# Nanobody substitutions at the interface with a DUF892 family protein

The target is a DUF892 family protein from Geobacteraceae, or possibly one domain of it.

Target sequence: MANKPIAIYLNDHLAGSVTALQILDSLLKRQTGTTLERALAELRSEIADDRRELEILMARLHIPESSTRKTAAWFSEKLYELKAQVDDPSGQLFLLEALDTLSIGIEGKALLWKALDAAAKSVHALQGMEYDYLIQRAAAQRNLVEKMRLRAARSALANGT

Starting nanobody, numbered sequentially rather than by an antibody scheme: EVQLVESGGGVVQPGGSLRLSCVASRIIVSLSTMAWYRQTPGNQRDWLATIESTGNLFYADSVKGRFTVSRDNAKNTVYLQMNSLRPEDTALYYCRDKSNDYWGQGTLVTVSS

The predicted pose of the binder on its target:
Amino acid sequence: MANKPIAIYLNDHLAGSVTALQILDSLLKRQTGTTLERALAELRSEIADDRRELEILMARLHIPESSTRKTAAWFSEKLYELKAQVDDPSGQLFLLEALDTLSIGIEGKALLWKALDAAAKSVHALQGMEYDYLIQRAAAQRNLVEKMRLRAARSALANGT
Amino acid sequence: EVQLVESGGGVVQPGGSLRLSCVASRIIVSLSTMAWYRQTPGNQRDWLATIESTGNLFYADSVKGRFTVSRDNAKNTVYLQMNSLRPEDTALYYCRDKSNDYWGQGTLVTVSS
């Protein structure tokens, strides 16, 4: 089971969810006391819940969680690049690019749920998951991120650094 | 231990309305993600509606516009208002605390002409 395509696919997305939470932790540290803090904290909580849904599915399928870093590598590399940015004294470019990366990660999660929903039509073990809800929730999360991202863009790109 | 007790099921004619209640004990519904499901014999439980702790609402396409999920925090109760009921809505309806993965016993809704 561990080397089957479904085990690889689910573990790749699980690793991505870890990196998404790390991005949110970094954002929350920088946004303490700002108007974005509550929204980011709620988003982090929701994404952690979605990771738990994936973990429950993997346990039901008897798929062990693996510590693969390859699928999360580009998220981790992007987070490293964002933290190393020295020409961002206001932190607005970090905010914009972190939200860019997070938006991409949330869409990846939506693609996961849609792929599993499609496979569930012929794979009984995948049935019973609430893919419609999870897809709608990912869309709502991405809409929230988009609002913050465009606001950050107006600040970061219009005012310089 | 957590208990979720559904009530409000019964027999109703097509086009009618019912309001289901889910009274919770040993959890606070406003801090949990609460959801409604239904099940017909021989089938898996179908998700219908969710109210998140934040107040966000989500509905399955099959019930959108006809069903409304809500909660009363003072009564620690979650509701499902079901309007324009159809024979295919006949099922056992369950309340679930998704945050802690607890289920109620279910309440039967029968829509018959």

All structures here, and all judgements of whether binding rises, falls or holds, are computed rather than measured.

## CDR2 and its neighbours

In round 1, the combination of S32L, T54S and N56S is predicted to be binding-neutral, so the starting design is kept. Position 32, in the binder's CDR1, makes no stable contact as serine or leucine. In CDR2, T54 only grazes the target's E42 and E46, and S54 grazes just E42, while N56S gives up a faint contact with E46. The binder's K98 newly rests against the target's Y133, without evident benefit.

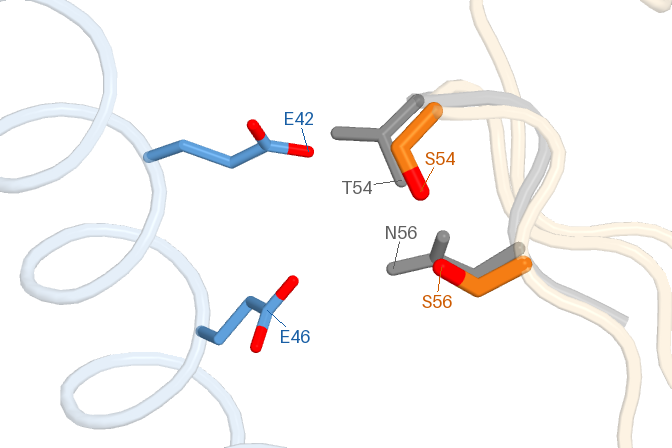
T54S and N56S near the target's E42 and E46, with old side chains gray, new ones orange and target residues blue. Throughout, dashed lines are the polar contacts of just the one model drawn; the discussion ignores those that don't recur across predictions.

The round 2 variant, with E52Y, N56R and R96Y, is predicted to be far less able to bind the target and is discarded. The binder's E52 ordinarily forms a salt bridge with the target's R137 and a hydrogen bond with Y133, though it lies near the like-charged E46. R96, in CDR3, forms a salt bridge with the target's E130. Tyrosine can make neither charge pair, but the variant has no reliable modelled placement, and the three substitutions cannot be judged separately.

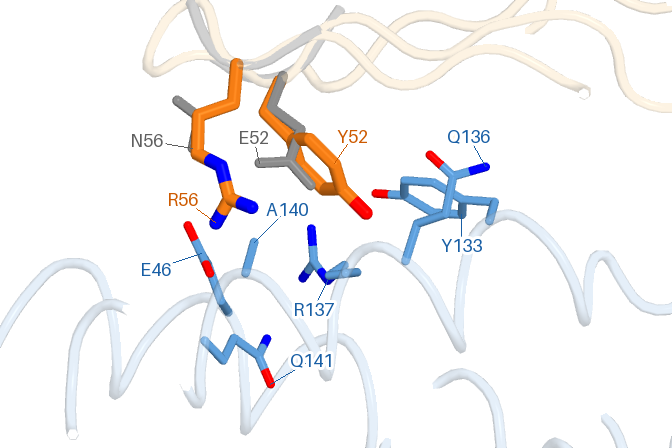
E52Y and N56R laid onto the earlier design's pose, beside the target's E46, Y133, Q136, R137, A140 and Q141.

The computed call for S32G with E52L, in round 3, is a loss, and neither is kept. Leucine cannot reproduce the polar bonds of the binder's E52, and glycine may loosen CDR1, although S32 has no lasting target contact. With the binding geometry uncertain, the cause stays open.

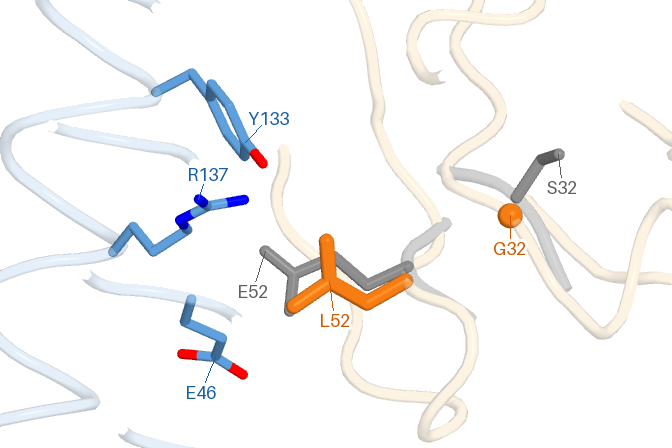
E52L and S32G, shown with the target's E46, Y133 and R137.

In round 4, the T50I and T54S variant is predicted to bind more strongly than the starting design and becomes the best design so far. The binder's position 50, in CDR2, lies against the target's Y133 before and after, but isoleucine offers the ring a larger, wholly nonpolar surface. S54 just brushes the target's E46, and the binder's K98 again meets Y133. Since T54S and that lysine contact also appear in the neutral round 1, T50I is the likelier contributor, though it is not tested alone.

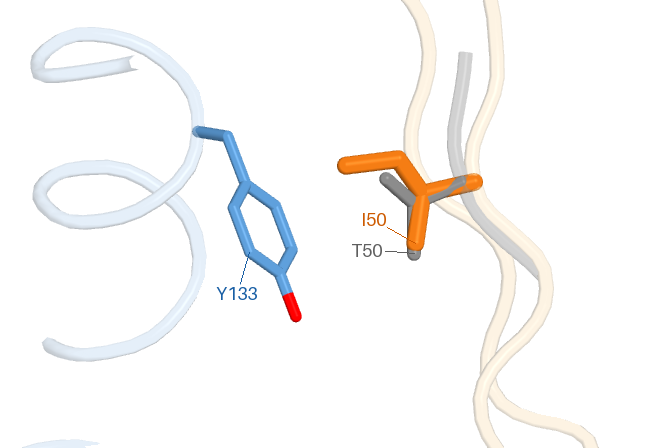
T50I beside the target's Y133.

## CDR3 and the surface around the target's E130 and Y133

Introduced into the best design so far in round 5, K98R produces a predicted gain in binding and is carried forward. In this background, the binder's K98 already forms salt bridges with the target's E53 and E130 and lies against Y133. Arginine keeps these contacts, and the binder's E52 now also leans on Y133. The flat guanidinium group, with its several hydrogen-bond donors, probably suits two carboxylates and an aromatic ring better than the amine of lysine does.

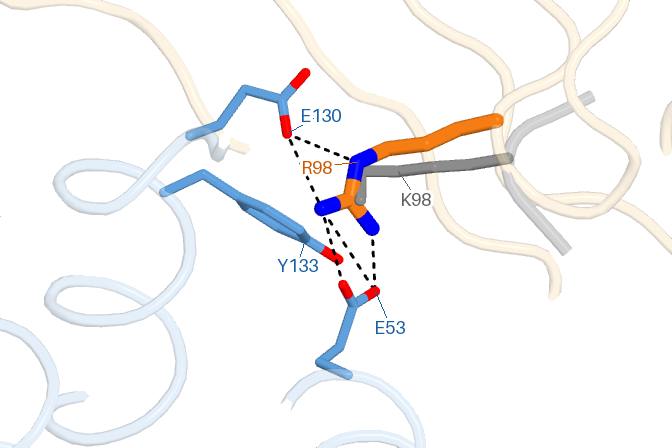
K98R among the target's E53, E130 and Y133.

Round 6 tests F58Y, Y59K and R98H, and the computed verdict is a large loss, so none is retained. In the binder's CDR2, F58 covers the target's Y133, Q136 and R137, and Y59 hydrogen-bonds to Q136 through the backbone. The variant cannot be placed with confidence. Histidine is short and mostly uncharged, making it a plausible weak point between the target's E53 and E130, but the other substitutions may share responsibility.

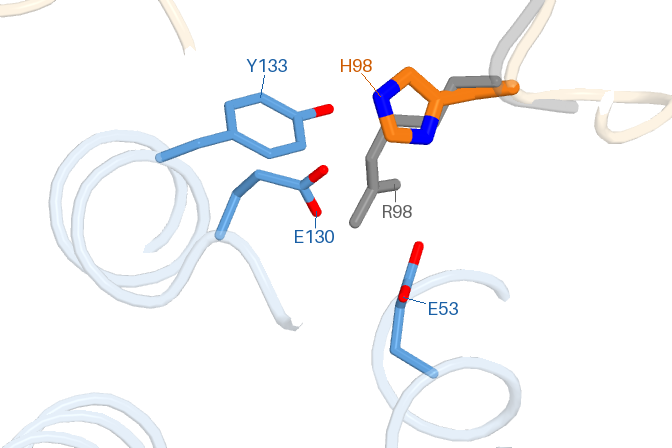
R98H laid onto the earlier design's pose, with the target's E53, E130 and Y133.

In round 7, T33Y together with the reversions I50T and R98K is a large predicted loss for binding and is rejected. The binder's T33, in CDR1, scarcely reaches the target's Y133, whereas Y33 lies against R137 and hydrogen-bonds to it. The binder's F58 also reaches the target's A140, and T50 still meets Y133. However, K98 pairs with the target's E130 alone, E52 no longer leans on Y133, and the binder's N56 loses the hydrogen bond to E46 that it makes in the best design so far. The new contacts apparently fail to offset these changes.

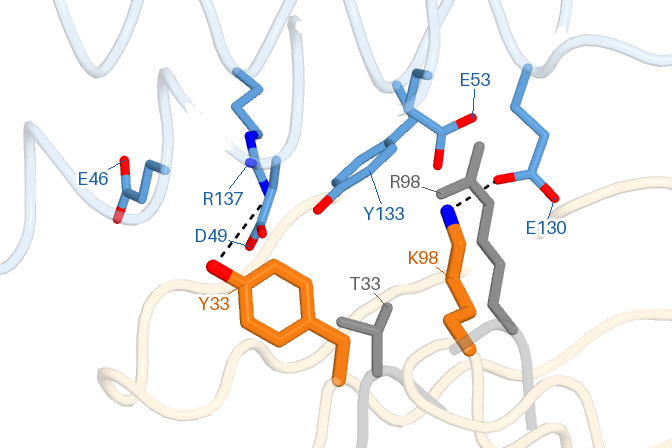
R98K and T33Y, with the target's E46, D49, E53, E130, Y133 and R137.

The R98F variant of round 8 is expected to be much less able to bind, and arginine stays. No dependable model of the complex emerges. Phenylalanine could in principle stack on the target's Y133, but it cannot pair with E53 or E130. This single substitution suggests that ring contact is no replacement for positive charge here.

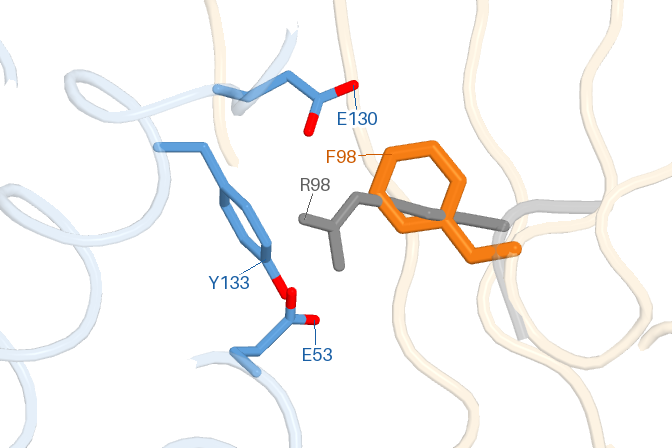
R98F laid onto the earlier design's pose, near the target's E53, E130 and Y133.

For F58D with R98D, in round 9, the computed call is a large loss, and both are dropped. The variant's position on the target is unresolved. Aspartate at the binder's position 58 removes the ring covering the target's Y133, Q136 and R137, while at 98 it would face two other carboxylates, the target's E53 and E130. Either could be damaging.

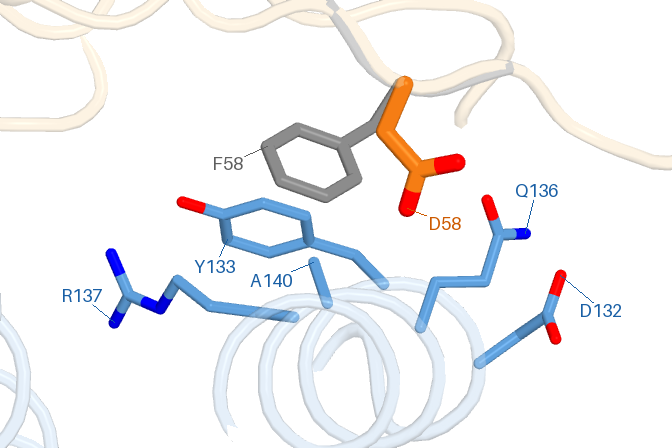
F58D laid onto the earlier design's pose, with the target's D132, Y133, Q136, R137 and A140.

In round 10, the S99T variant is predicted to bind about as strongly as the best design so far and is not adopted. Although next to R98 in the binder's CDR3, neither serine nor threonine holds a contact with the target, so the extra methyl group probably has little to act on.

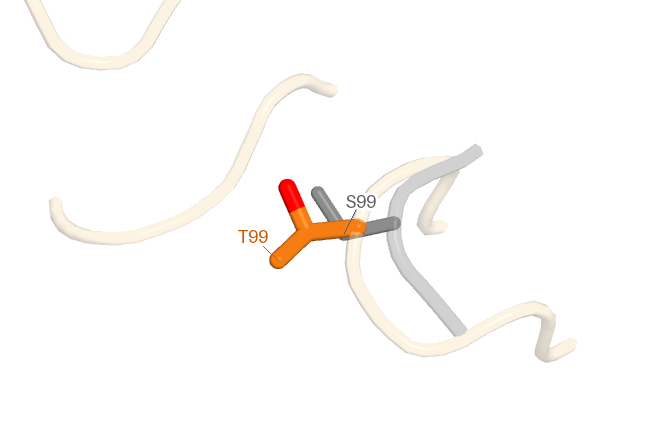
S99T, with no target residue close enough to be drawn.

## CDR2 and the target's E42, E46 and R137

Introduced together in round 11, E52L, S54T and N56T produce no net change in predicted binding, leaving the best design so far in place. The binder's L52 only skims the target's E46, Y133 and R137, giving up the glutamate's polar bonds but also its repulsion with E46. T56 loses the hydrogen bond to E46, while T54 settles more fully against the target's E42. Elsewhere, the binder's W47 gains a hydrogen bond to the target's D132, its D61 no longer sits near that like charge, and F58 reaches A140. These effects may cancel, and the salt bridge to R137 appears dispensable.

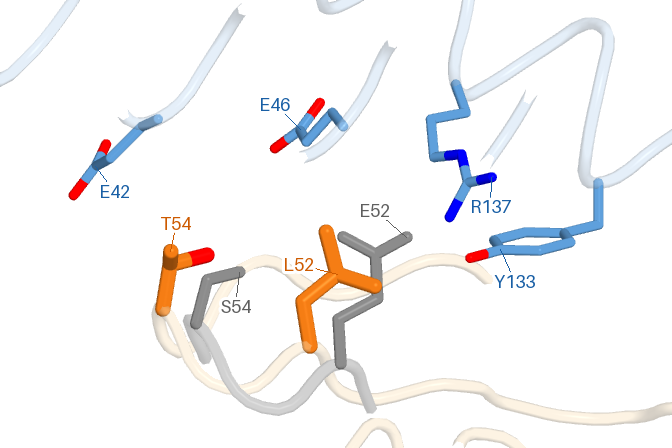
E52L and S54T, with the target's E42, E46, Y133 and R137.

Round 12 combines E52S, S54G and R98K, for a computed verdict of a large loss, and the set is discarded. The binder's small S52 hardly reaches the target's E46 and R137 and leaves Y133, while G54, like serine, grazes E42. K98 retains both salt bridges and its contact with Y133, and the favorable changes around the target's D132 recur. Less bulk at 52, a looser CDR2 and the return to lysine may each contribute, but the contacts do not explain so steep a fall.

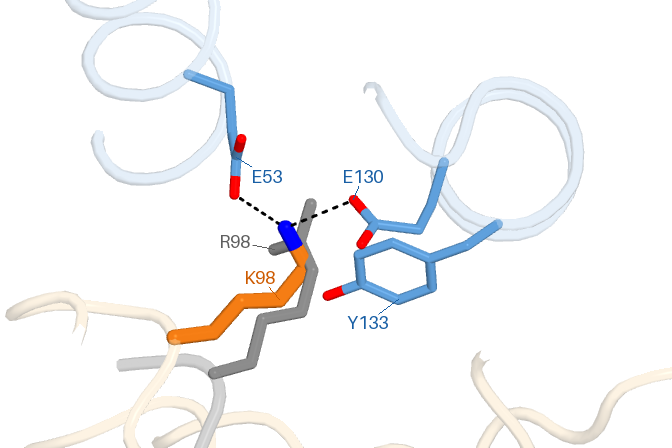
R98K beside the target's E53, E130 and Y133.

In round 13, the combination of E52L, F58Y and R98K is a predicted loss for binding and is not kept. The binder's L52 nestles against the target's E46, Y133 and R137, Y58 covers the same residues as phenylalanine, and D61 is relieved of its proximity to the target's D132. K98 keeps its salt bridges but no longer lies against Y133. The loss fits the preference for arginine in round 5, though the other substitutions cannot be excluded.

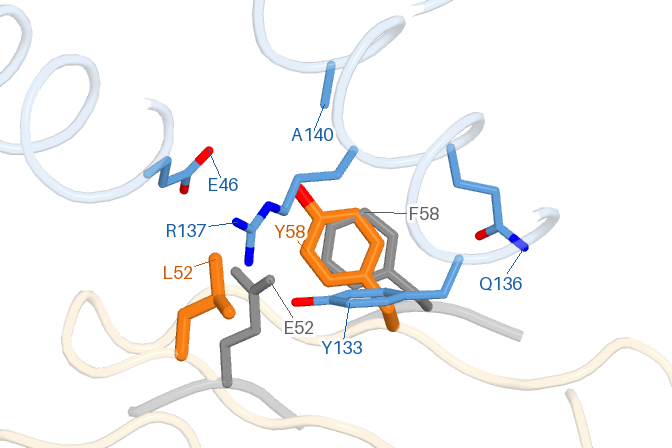
F58Y and E52L, with the target's E46, Y133, Q136, R137 and A140.

## Side chains around the target's Y133 and E46

The I50W variant of round 14 is predicted to be far less able to bind, so isoleucine remains. The binder's I50 sits directly against the target's Y133, and with tryptophan no convincing arrangement is found. Since threonine and isoleucine both fit, the large indole ring probably crowds the site.

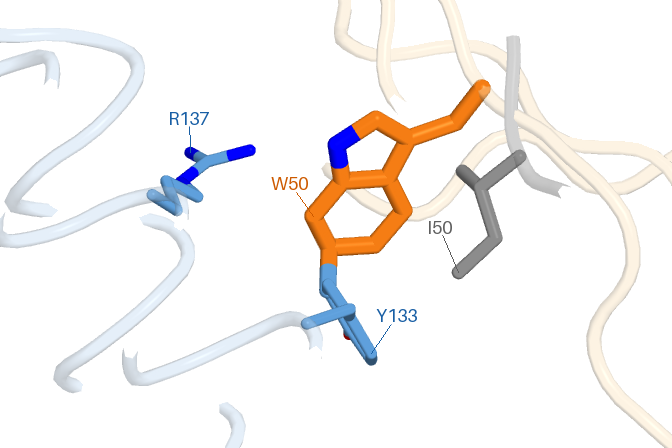
I50W near the target's Y133 and R137.

The computed call for F58T, in round 15, is a large loss, and phenylalanine is retained. The variant has no trustworthy placement. Threonine is probably too small to span the target's Y133, Q136 and R137, as both phenylalanine and tyrosine can.

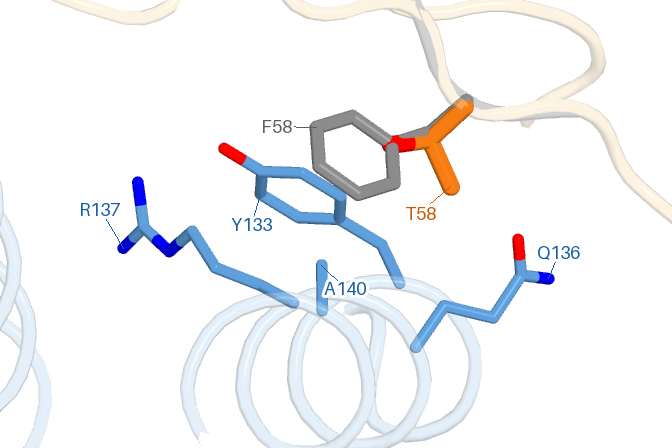
F58T laid onto the earlier design's pose, with the target's Y133, Q136, R137 and A140.

In round 16, the S32V, E52L and D101N variant is predicted to bind more strongly than the best design so far and replaces it. The binder's L52 rests against the target's E46, trading the glutamate's contacts with Y133 and R137 for freedom from charge repulsion, and F58 extends to the target's A140. Positions 32 and 101, in CDR1 and CDR3, make no stable target contact before or after. Removing two negative charges may suit this largely acidic surface, but E52L also occurs in neutral and losing variants, and no single substitution can take the credit.

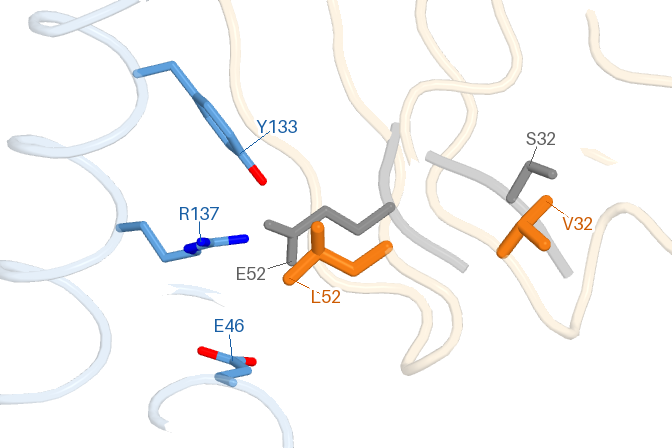
E52L and S32V, with the target's E46, Y133 and R137.

## The interface as a whole

The round 16 design is the overall best, carrying S32V, T50I, E52L, T54S, K98R and D101N. Its interface is modelled with confidence, and it is predicted to bind far better than the starting nanobody.

Final sequence: EVQLVESGGGVVQPGGSLRLSCVASRIIVSLVTMAWYRQTPGNQRDWLAIILSSGNLFYADSVKGRFTVSRDNAKNTVYLQMNSLRPEDTALYYCRDRSNNYWGQGTLVTVSS

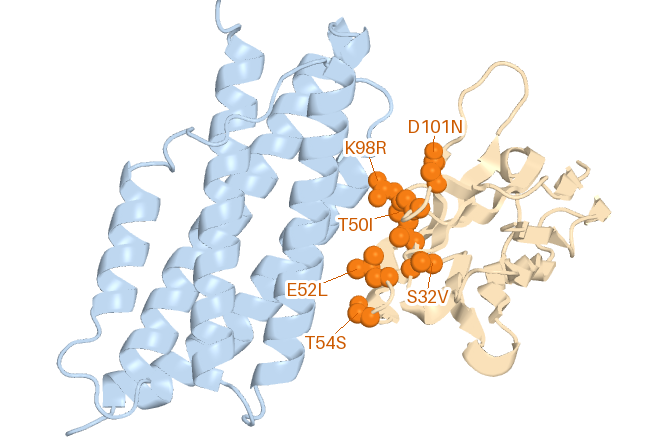
The final complex, with the target pale blue, the binder pale orange and side chains that differ from the start as orange spheres.

The predictions favor a binder that surrounds the target's helical Y133 with nonpolar surface and meets the loop residue E130 with positive charge. At the binder's position 98 they favor arginine, which links the target's E53, E130 and Y133, over lysine. Position 50 suits a medium, branched side chain such as isoleucine, and position 58 an aromatic ring, with phenylalanine the best supported, across the target's Y133, Q136, R137 and A140.

The binder's R96 pairs with the target's E130, and its Y59 provides a backbone hydrogen bond to Q136. Framework residues Y37 and W47 also engage E130, with W47 extending to D132 and Y133. None of these four is varied alone, so keeping them rests mainly on their modelled contacts. Facing the target's E46, leucine at 52 and a hydrogen-bonding asparagine at 56 fit, though neither is shown to be essential.

The predictions argue against uncharged or acidic residues at the binder's position 98, tryptophan at 50 and small polar residues at 58. They also caution against trading established contacts for new ones, since a variant can reach more of the target's residues and still be predicted to bind much less well.